The target was the UPF0102 protein SAMN02745691_00012 from Eubacteriales.

Target sequence: MNKRQTGAQFEKITAEFLMEQGYTILEMNYRCRTGEIDIVAKEDGYICFVEVKYRNGTDYGFPAEAIGGRKRLTIFNTARHFLLTHGYQDETPARFDAVLILGKELELIRNAYGGFQG

Starting nanobody, numbered sequentially along the chain: QVQLVESGGGLVQPGGSLRLSCAASGSISDDSVMGWYRQAPGKQRELVAHILDEDSTRYADSVKGRFTISRDNAKNTVYLQMNSLKPEDTAVYYCNEARMYIDLPERRVREGYNSWGQGTQVTVSS

The two are predicted to dock like this:
Amino acid sequence: MNKRQTGAQFEKITAEFLMEQGYTILEMNYRCRTGEIDIVAKEDGYICFVEVKYRNGTDYGFPAEAIGGRKRLTIFNTARHFLLTHGYQDETPARFDAVLILGKELELIRNAYGGFQG
Amino acid sequence: QVQLVESGGGLVQPGGSLRLSCAASGSISDDSVMGWYRQAPGKQRELVAHILDEDSTRYADSVKGRFTISRDNAKNTVYLQMNSLKPEDTAVYYCNEARMYIDLPERRVREGYNSWGQGTQVTVSS
């Protein structure tokens, strides 16, 4: 199986896909003590924290429902680390987005966690 | 609700050093942003330093290189080491526990302050 090969290809393809959607990529694979965010980007004035979810042919669930509470907390804490260390402050537009990859198709979900509190 | 108590302030000559401590009455969450702010007479309260962890700190430009913030969650204490003090550093220094988070429905960064200490006076004069 070529998952390691497809991982590297998917990172490039996802970044190109996001740029076609109007995103400016700020950082790939942002890491800190609390976790990792796949892509940090900017779109429509928002700082966007983007998670990439790879699906096999039998797993067609929605990304927000598939992401557990513990994973959400890790993503949220890593985003706070980014914001603090890069000098972003109160009232800065920011959101969490997702890109689903199923086979050769990519789906962008803006504001993927908009139904969750904090 | 966590109560915060600052200590370590005092009168010091220019060029001197002080170490401020902020003791919490209960556990400080690992994901809280702890900070030091200061307020000089007739001025607005301003950020001095924030800390989330040892790799996630931010300083006001006016204190960068002279002040160091640190935290010891095992002791529920936040510190501010102040070196090369100047008369312009004269102020009441406040410790706080803050939340920085993304308001998911509103899609905005929020800074909320859960707790403030009562302050400790730092006076830098000859």

All structures and binding effects described here were computed rather than measured, and would need experimental confirmation.

Once Val109 to Leu was introduced in CDR3, the binder was predicted to bind more loosely. Neither this mutant nor the starting nanobody could be placed reliably on the target, so no contacts explained the difference. The starting sequence remained the working design.

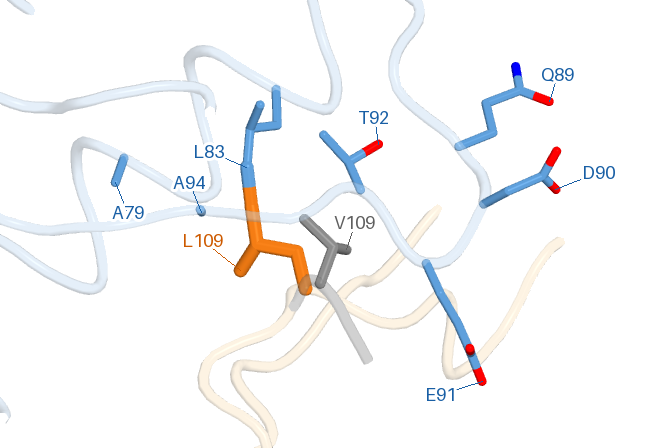
Val109 to Leu near target Leu83, Glu91 and Thr92, with the old side chain in gray, the new one in orange and target residues in blue. Only one of the repeated predictions is pictured each time, with dashes for its possible hydrogen bonds; the text goes by what most predictions agree on, which may be fewer bonds.

When edited by Ile102 to Met, also in CDR3, the binder was expected to bind less strongly. Its position on the target was again unresolved, and Ile102 was retained.

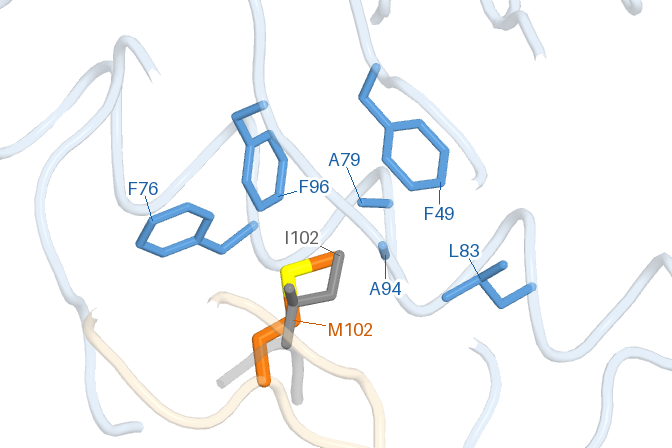
Ile102 to Met, with target Phe49, Leu83 and Phe96.

The mutant bearing Arg58 to Tyr in CDR2 and Arg107 to Asn in CDR3 was predicted to hold the target far better than the working design. A well-defined complex emerged, in which binder Tyr58 lay against target Thr85, His86 and Gly87 at the end of a helix. Binder Asn107 rested on target Tyr46 and Arg95, hydrogen-bonded to target Asn111, and paired its backbone with that of Ala94 in a target strand. Neutral residues may have suited these sites better than long, charged arginines, but the two contributions could not be separated. Both replacements were carried forward.

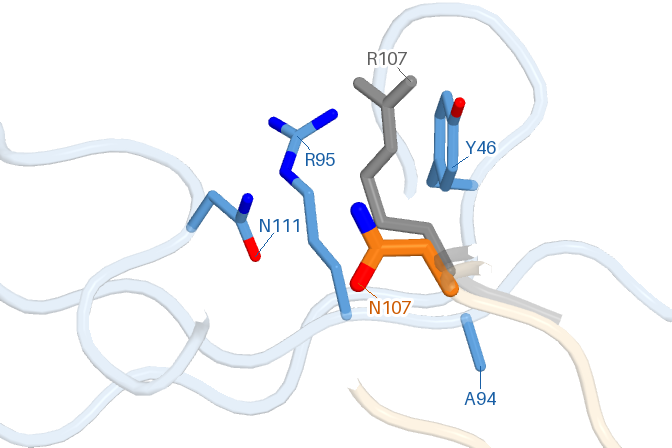
Arg107 to Asn, with target Tyr46, Ala94, Arg95 and Asn111.

Adding His50 to Leu, Leu104 to Val, Asn107 to Arg and Arg108 to Trp made modelled binding far weaker. The complex was no longer well defined. Previously, His50 in CDR2 had hydrogen-bonded to the backbone of target Leu84, which a leucine side chain cannot do. In CDR3, Leu104 had met target Phe76, Phe96 and Phe116, Asn107 had paired with the target strand, and Arg108 had leaned on target Glu91. Disturbing any of these could have been responsible, and none of the replacements was kept.

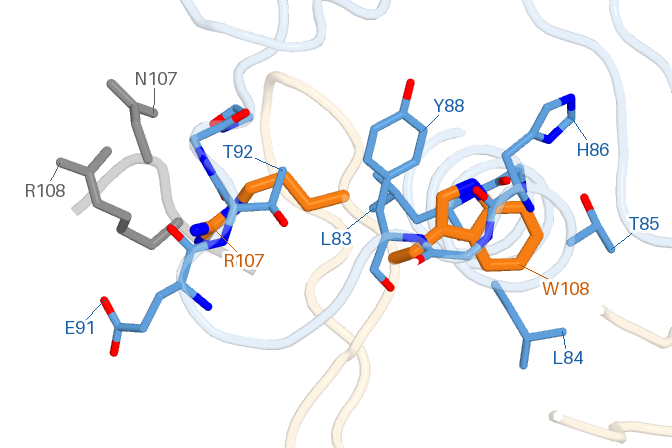
Arg108 to Trp and Asn107 to Arg, overlaid on the earlier complex with target Glu91, Thr92, Pro93 and Ala94.

Predicted affinity for the mutant combining Asp55 to His and Arg108 to Leu fell sharply. No reliable binding geometry remained, and the mutant was dropped. Asp55 in CDR2 had only grazed target His81, so removing the positive charge of binder Arg108 beside target Glu91 was a plausible but unproven cause.

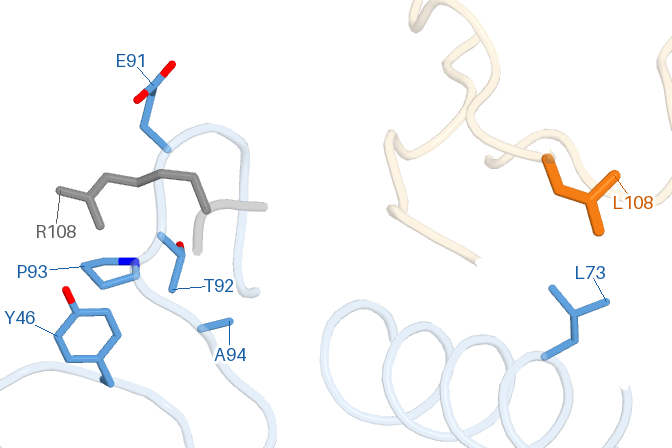
Arg108 to Leu, overlaid on the earlier complex with target Glu91, Thr92 and Pro93.

The prediction was that Arg110 to Gly greatly weakened binding. This CDR3 arginine had formed a salt bridge with target Glu91, whereas the mutant could not be placed with confidence. Glycine removed the charge and probably also loosened the loop. Arg110 was retained.

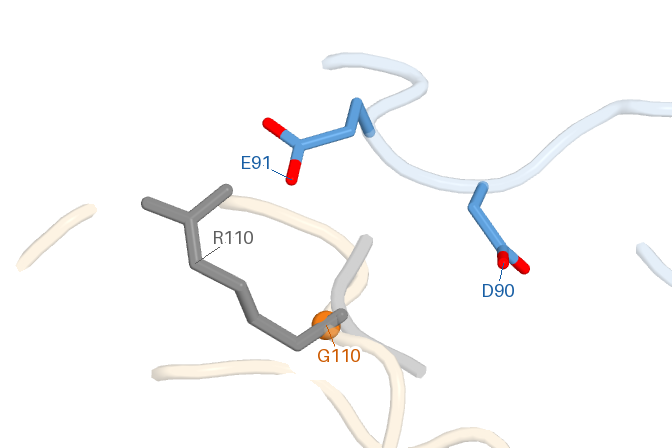
Arg110 to Gly, with target Asp90 and Glu91.

Once Val109 to Leu was made again, now alongside Tyr58 and Asn107, the binder was predicted to bind much as before. Both valine and leucine made backbone hydrogen bonds with target Glu91 and Thr92 and touched target Leu83 and Gln89, but leucine packed against target Tyr88 instead of Thr92. Elsewhere, binder Asp31 lost a salt bridge to target Arg80, and binder Glu111 came close to the like-charged target Asp90. Gains and losses may have cancelled, and the working design was unchanged.

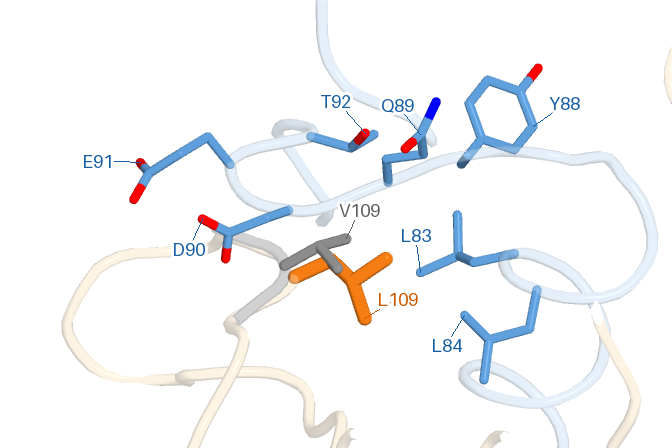
Val109 to Leu, with target Leu83, Tyr88, Gln89 and Thr92.

When edited by Tyr58 to Leu and Arg108 to Lys, the binder was expected to bind far less strongly. It had no dependable placement and was set aside. Leucine lacked the aromatic ring that had covered target Thr85 to Gly87, while lysine kept the charge but not the broad guanidinium group beside target Glu91. Either difference could have mattered.

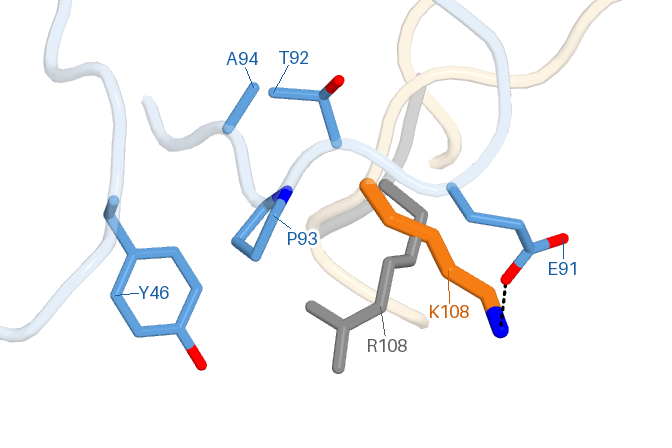
Arg108 to Lys, with target Glu91, Thr92 and Pro93.

The mutant bearing Glu111 to Pro in CDR3 was predicted to hold the target less well than the working design. Proline still touched target Asp90 but lost the backbone hydrogen bond to it, consistent with its lack of an amide hydrogen. That loss apparently outweighed new contacts from binder Ser56 and Met100 to target His81 and Arg80, respectively. Proline was not kept.

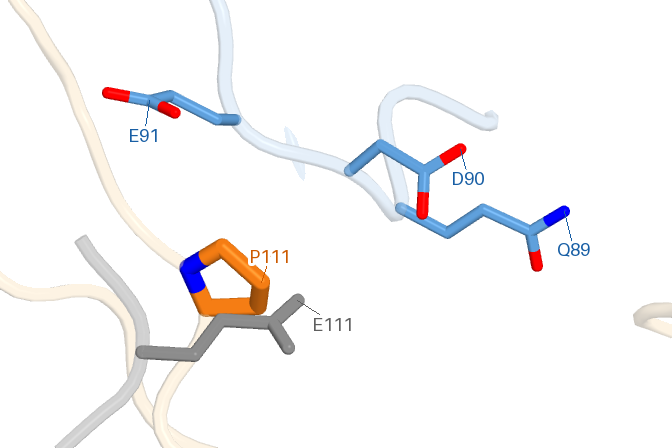
Glu111 to Pro, with target Gln89, Asp90 and Glu91.

Adding Glu111 to Thr made modelled binding tighter. Threonine preserved both the packing and the backbone hydrogen bond with target Asp90, so the contacts alone did not explain the gain. It may have relieved repulsion between two acidic side chains while leaving the backbone free to bond. This mutant became the working design.

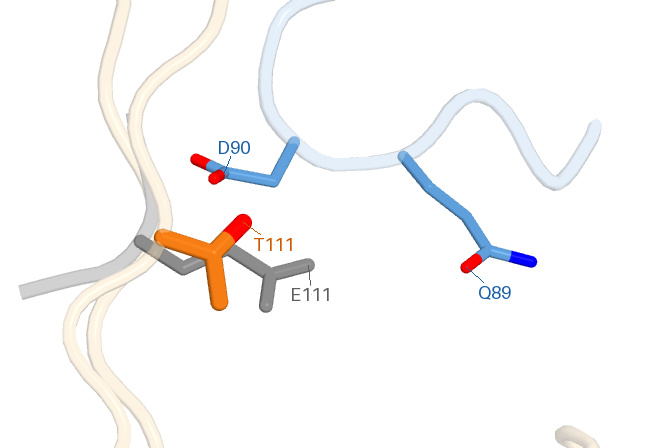
Glu111 to Thr, with target Gln89 and Asp90.

Predicted affinity for the Glu54 to Asp mutant rose. Glutamate at this CDR2 position had made no consistent contact, whereas aspartate hydrogen-bonded to His81 in the target helix, suggesting that the shorter side chain positioned its carboxylate better. Binder Leu52 also gained contact with target Thr85, although binder Asp31 lost its salt bridge to target Arg80. Asp54 was carried forward.

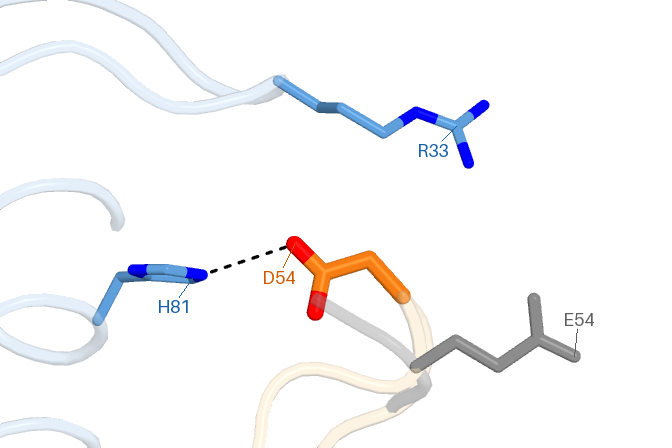
Glu54 to Asp, with target Arg33 and His81.

The expectation was that Asp31 to Leu, Tyr58 to Asn, Val109 to Leu and Arg110 to Lys together left binding about unchanged. Leu31 in CDR1 lay against target Arg80 and made a backbone hydrogen bond to it, but binder Asn58 reached only target Thr85, giving up His86 and Gly87. Binder Leu109 kept the backbone pairing, Lys110 kept the salt bridge to target Glu91, and Arg108 formed another. These gains may have offset the smaller footprint at position 58. The set was not adopted.

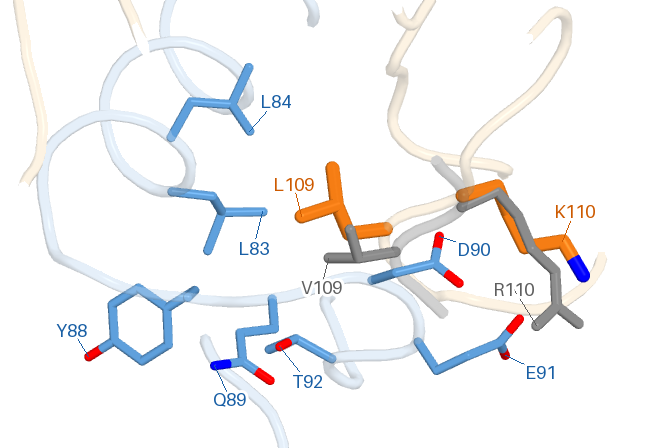
Val109 to Leu and Arg110 to Lys, with target Leu83, Gln89, Glu91 and Thr92.

Once Asp31 to Leu was introduced alone, the binder was predicted to bind about as before. Aspartate had only brushed target Arg80, and leucine made similarly marginal contact with target Asn77 and Arg80. The position appeared peripheral, and Asp31 stayed.

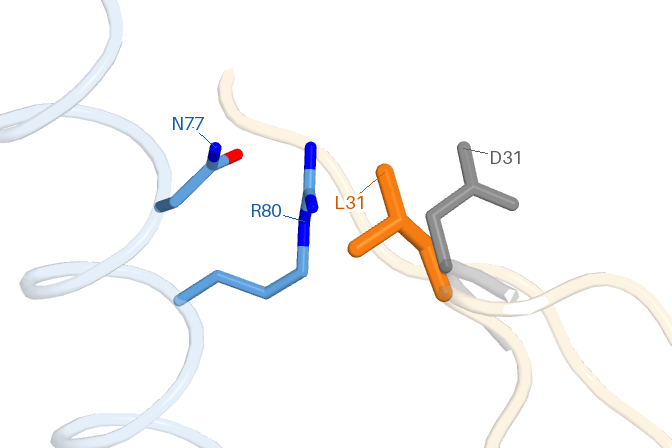
Asp31 to Leu, with target Asn77 and Arg80.

When edited by Ile102 to Gln and Leu104 to Val, the binder was expected to bind much less strongly. Binder Ile102 had nestled among target Phe49, Leu83, Ala94 and Phe96, and binder Leu104 against target Phe76 and Phe96. The mutant gave no well-defined complex and was dropped. A polar amide and a shorter side chain probably suited this hydrophobic patch poorly, though neither was examined alone.

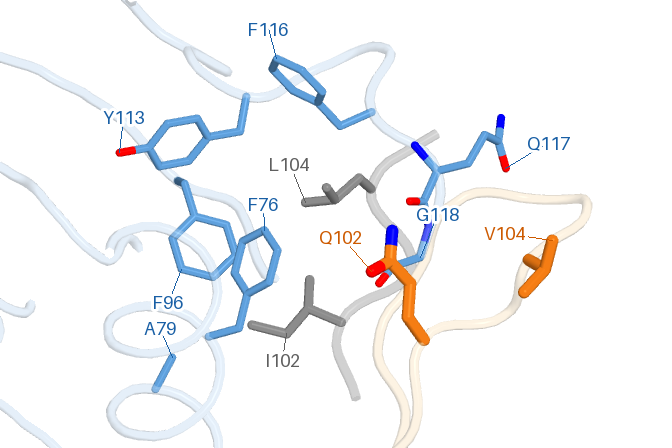
Ile102 to Gln and Leu104 to Val, overlaid on the earlier complex with target Phe76, Ala79, Phe96 and Phe116.

The mutant bearing Val109 to Gly was predicted to hold the target far less well than the working design. Its binding geometry became uncertain. Glycine had no side chain to set against target Leu83, Gln89 and Thr92, and its flexibility may have undermined the backbone pairing that valine and leucine both supported. Valine was retained.

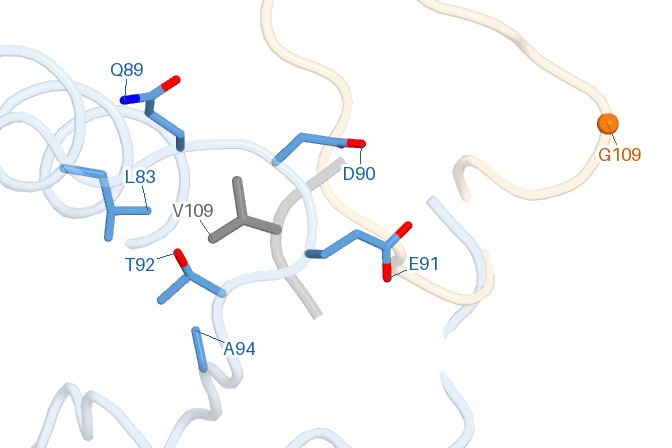
Val109 to Gly, overlaid on the earlier complex with target Leu83, Gln89, Glu91 and Thr92.

Adding Thr111 to Asn to the binder made modelled binding weaker. Contacts with target Asp90 were unchanged and did not account for this. Since asparagine was also neutral, the advantage of threonine perhaps involved its branched shape as well as its lack of charge. Thr111 stayed.

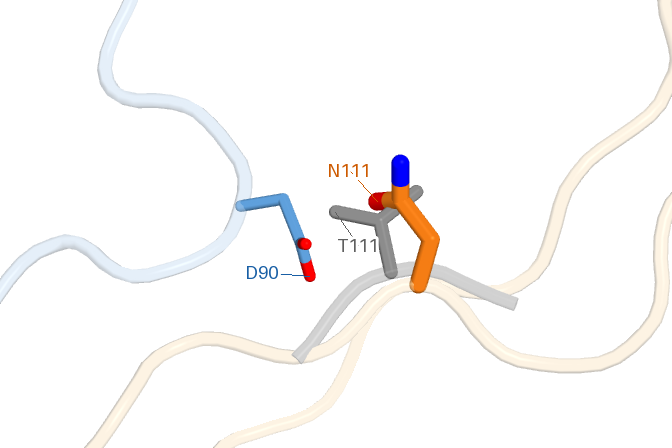
Thr111 to Asn, with target Asp90.

Predicted affinity for the mutant combining Thr57 to Ala, Pro105 to Ala, Val109 to Leu and Arg110 to Lys went up. Ala57 in CDR2 gave up a faint contact with target Thr85, and Ala105 in CDR3 grazed target Gln117 but no longer Phe116. Binder Leu109 still met target Leu83 and paired with the backbone of target Glu91 and Thr92, while binder Lys110 maintained the salt bridge to Glu91. Binder Arg108 gained its own salt bridge there, Thr111 added a hydrogen bond to target Asp90, and Ile102 exchanged target Phe49 for Ala79. Some packing against target Leu83 and Leu84 was lost. The added polar contacts may have helped, but no single replacement could be credited, particularly as Leu109 and Lys110 had appeared in an earlier neutral combination. All four were kept.

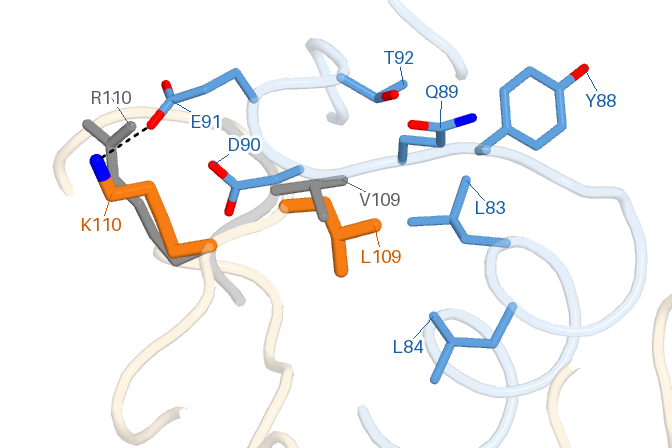
Val109 to Leu and Arg110 to Lys, with target Leu83, Asp90, Glu91 and Thr92.

This mutant was the best design overall, with a confidently modelled interface and far stronger predicted binding than the starting nanobody. It had acquired Asp54, Ala57, Tyr58, Ala105, Asn107, Leu109, Lys110 and Thr111.

Final sequence: QVQLVESGGGLVQPGGSLRLSCAASGSISDDSVMGWYRQAPGKQRELVAHILDDDSAYYADSVKGRFTISRDNAKNTVYLQMNSLKPEDTAVYYCNEARMYIDLAENRLKTGYNSWGQGTQVTVSS

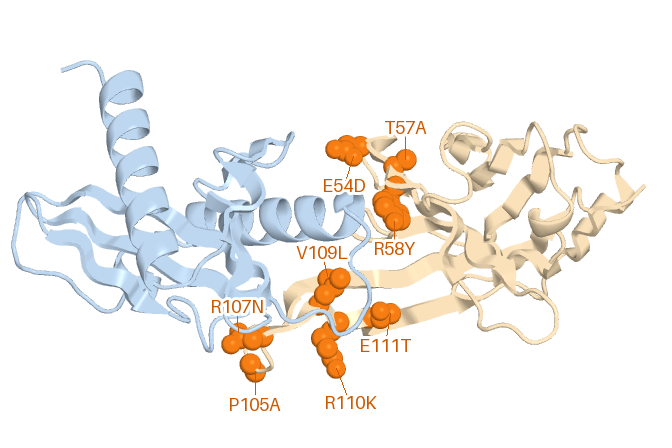
The whole final complex, with the target in pale blue, the binder in pale orange and side chains that differ from the start as orange spheres.

For this target, the predictions favored an interface carried mainly by CDR3. Hydrophobic Ile102 and Leu104 covered the patch around target Phe76, Leu83 and Phe96, while Asn107 and a valine or leucine at 109 paired with the target backbone. The acidic target loop was best matched by Arg108 and a positive residue at 110 facing its Glu91, and by threonine at 111 facing its Asp90. In CDR2, the favored design engaged the target helix through hydrogen bonds from His50 and the short, acidic Asp54, with packing from Leu52 and Tyr58, although asparagine at 58 was tolerated in one combination. The predictions disfavored glycine at binder positions 109 and 110 and proline or asparagine at 111. On the weaker evidence of combined replacements, they also argued against a polar residue at 102, a shorter one at 104, arginine at 107 and replacing Arg108.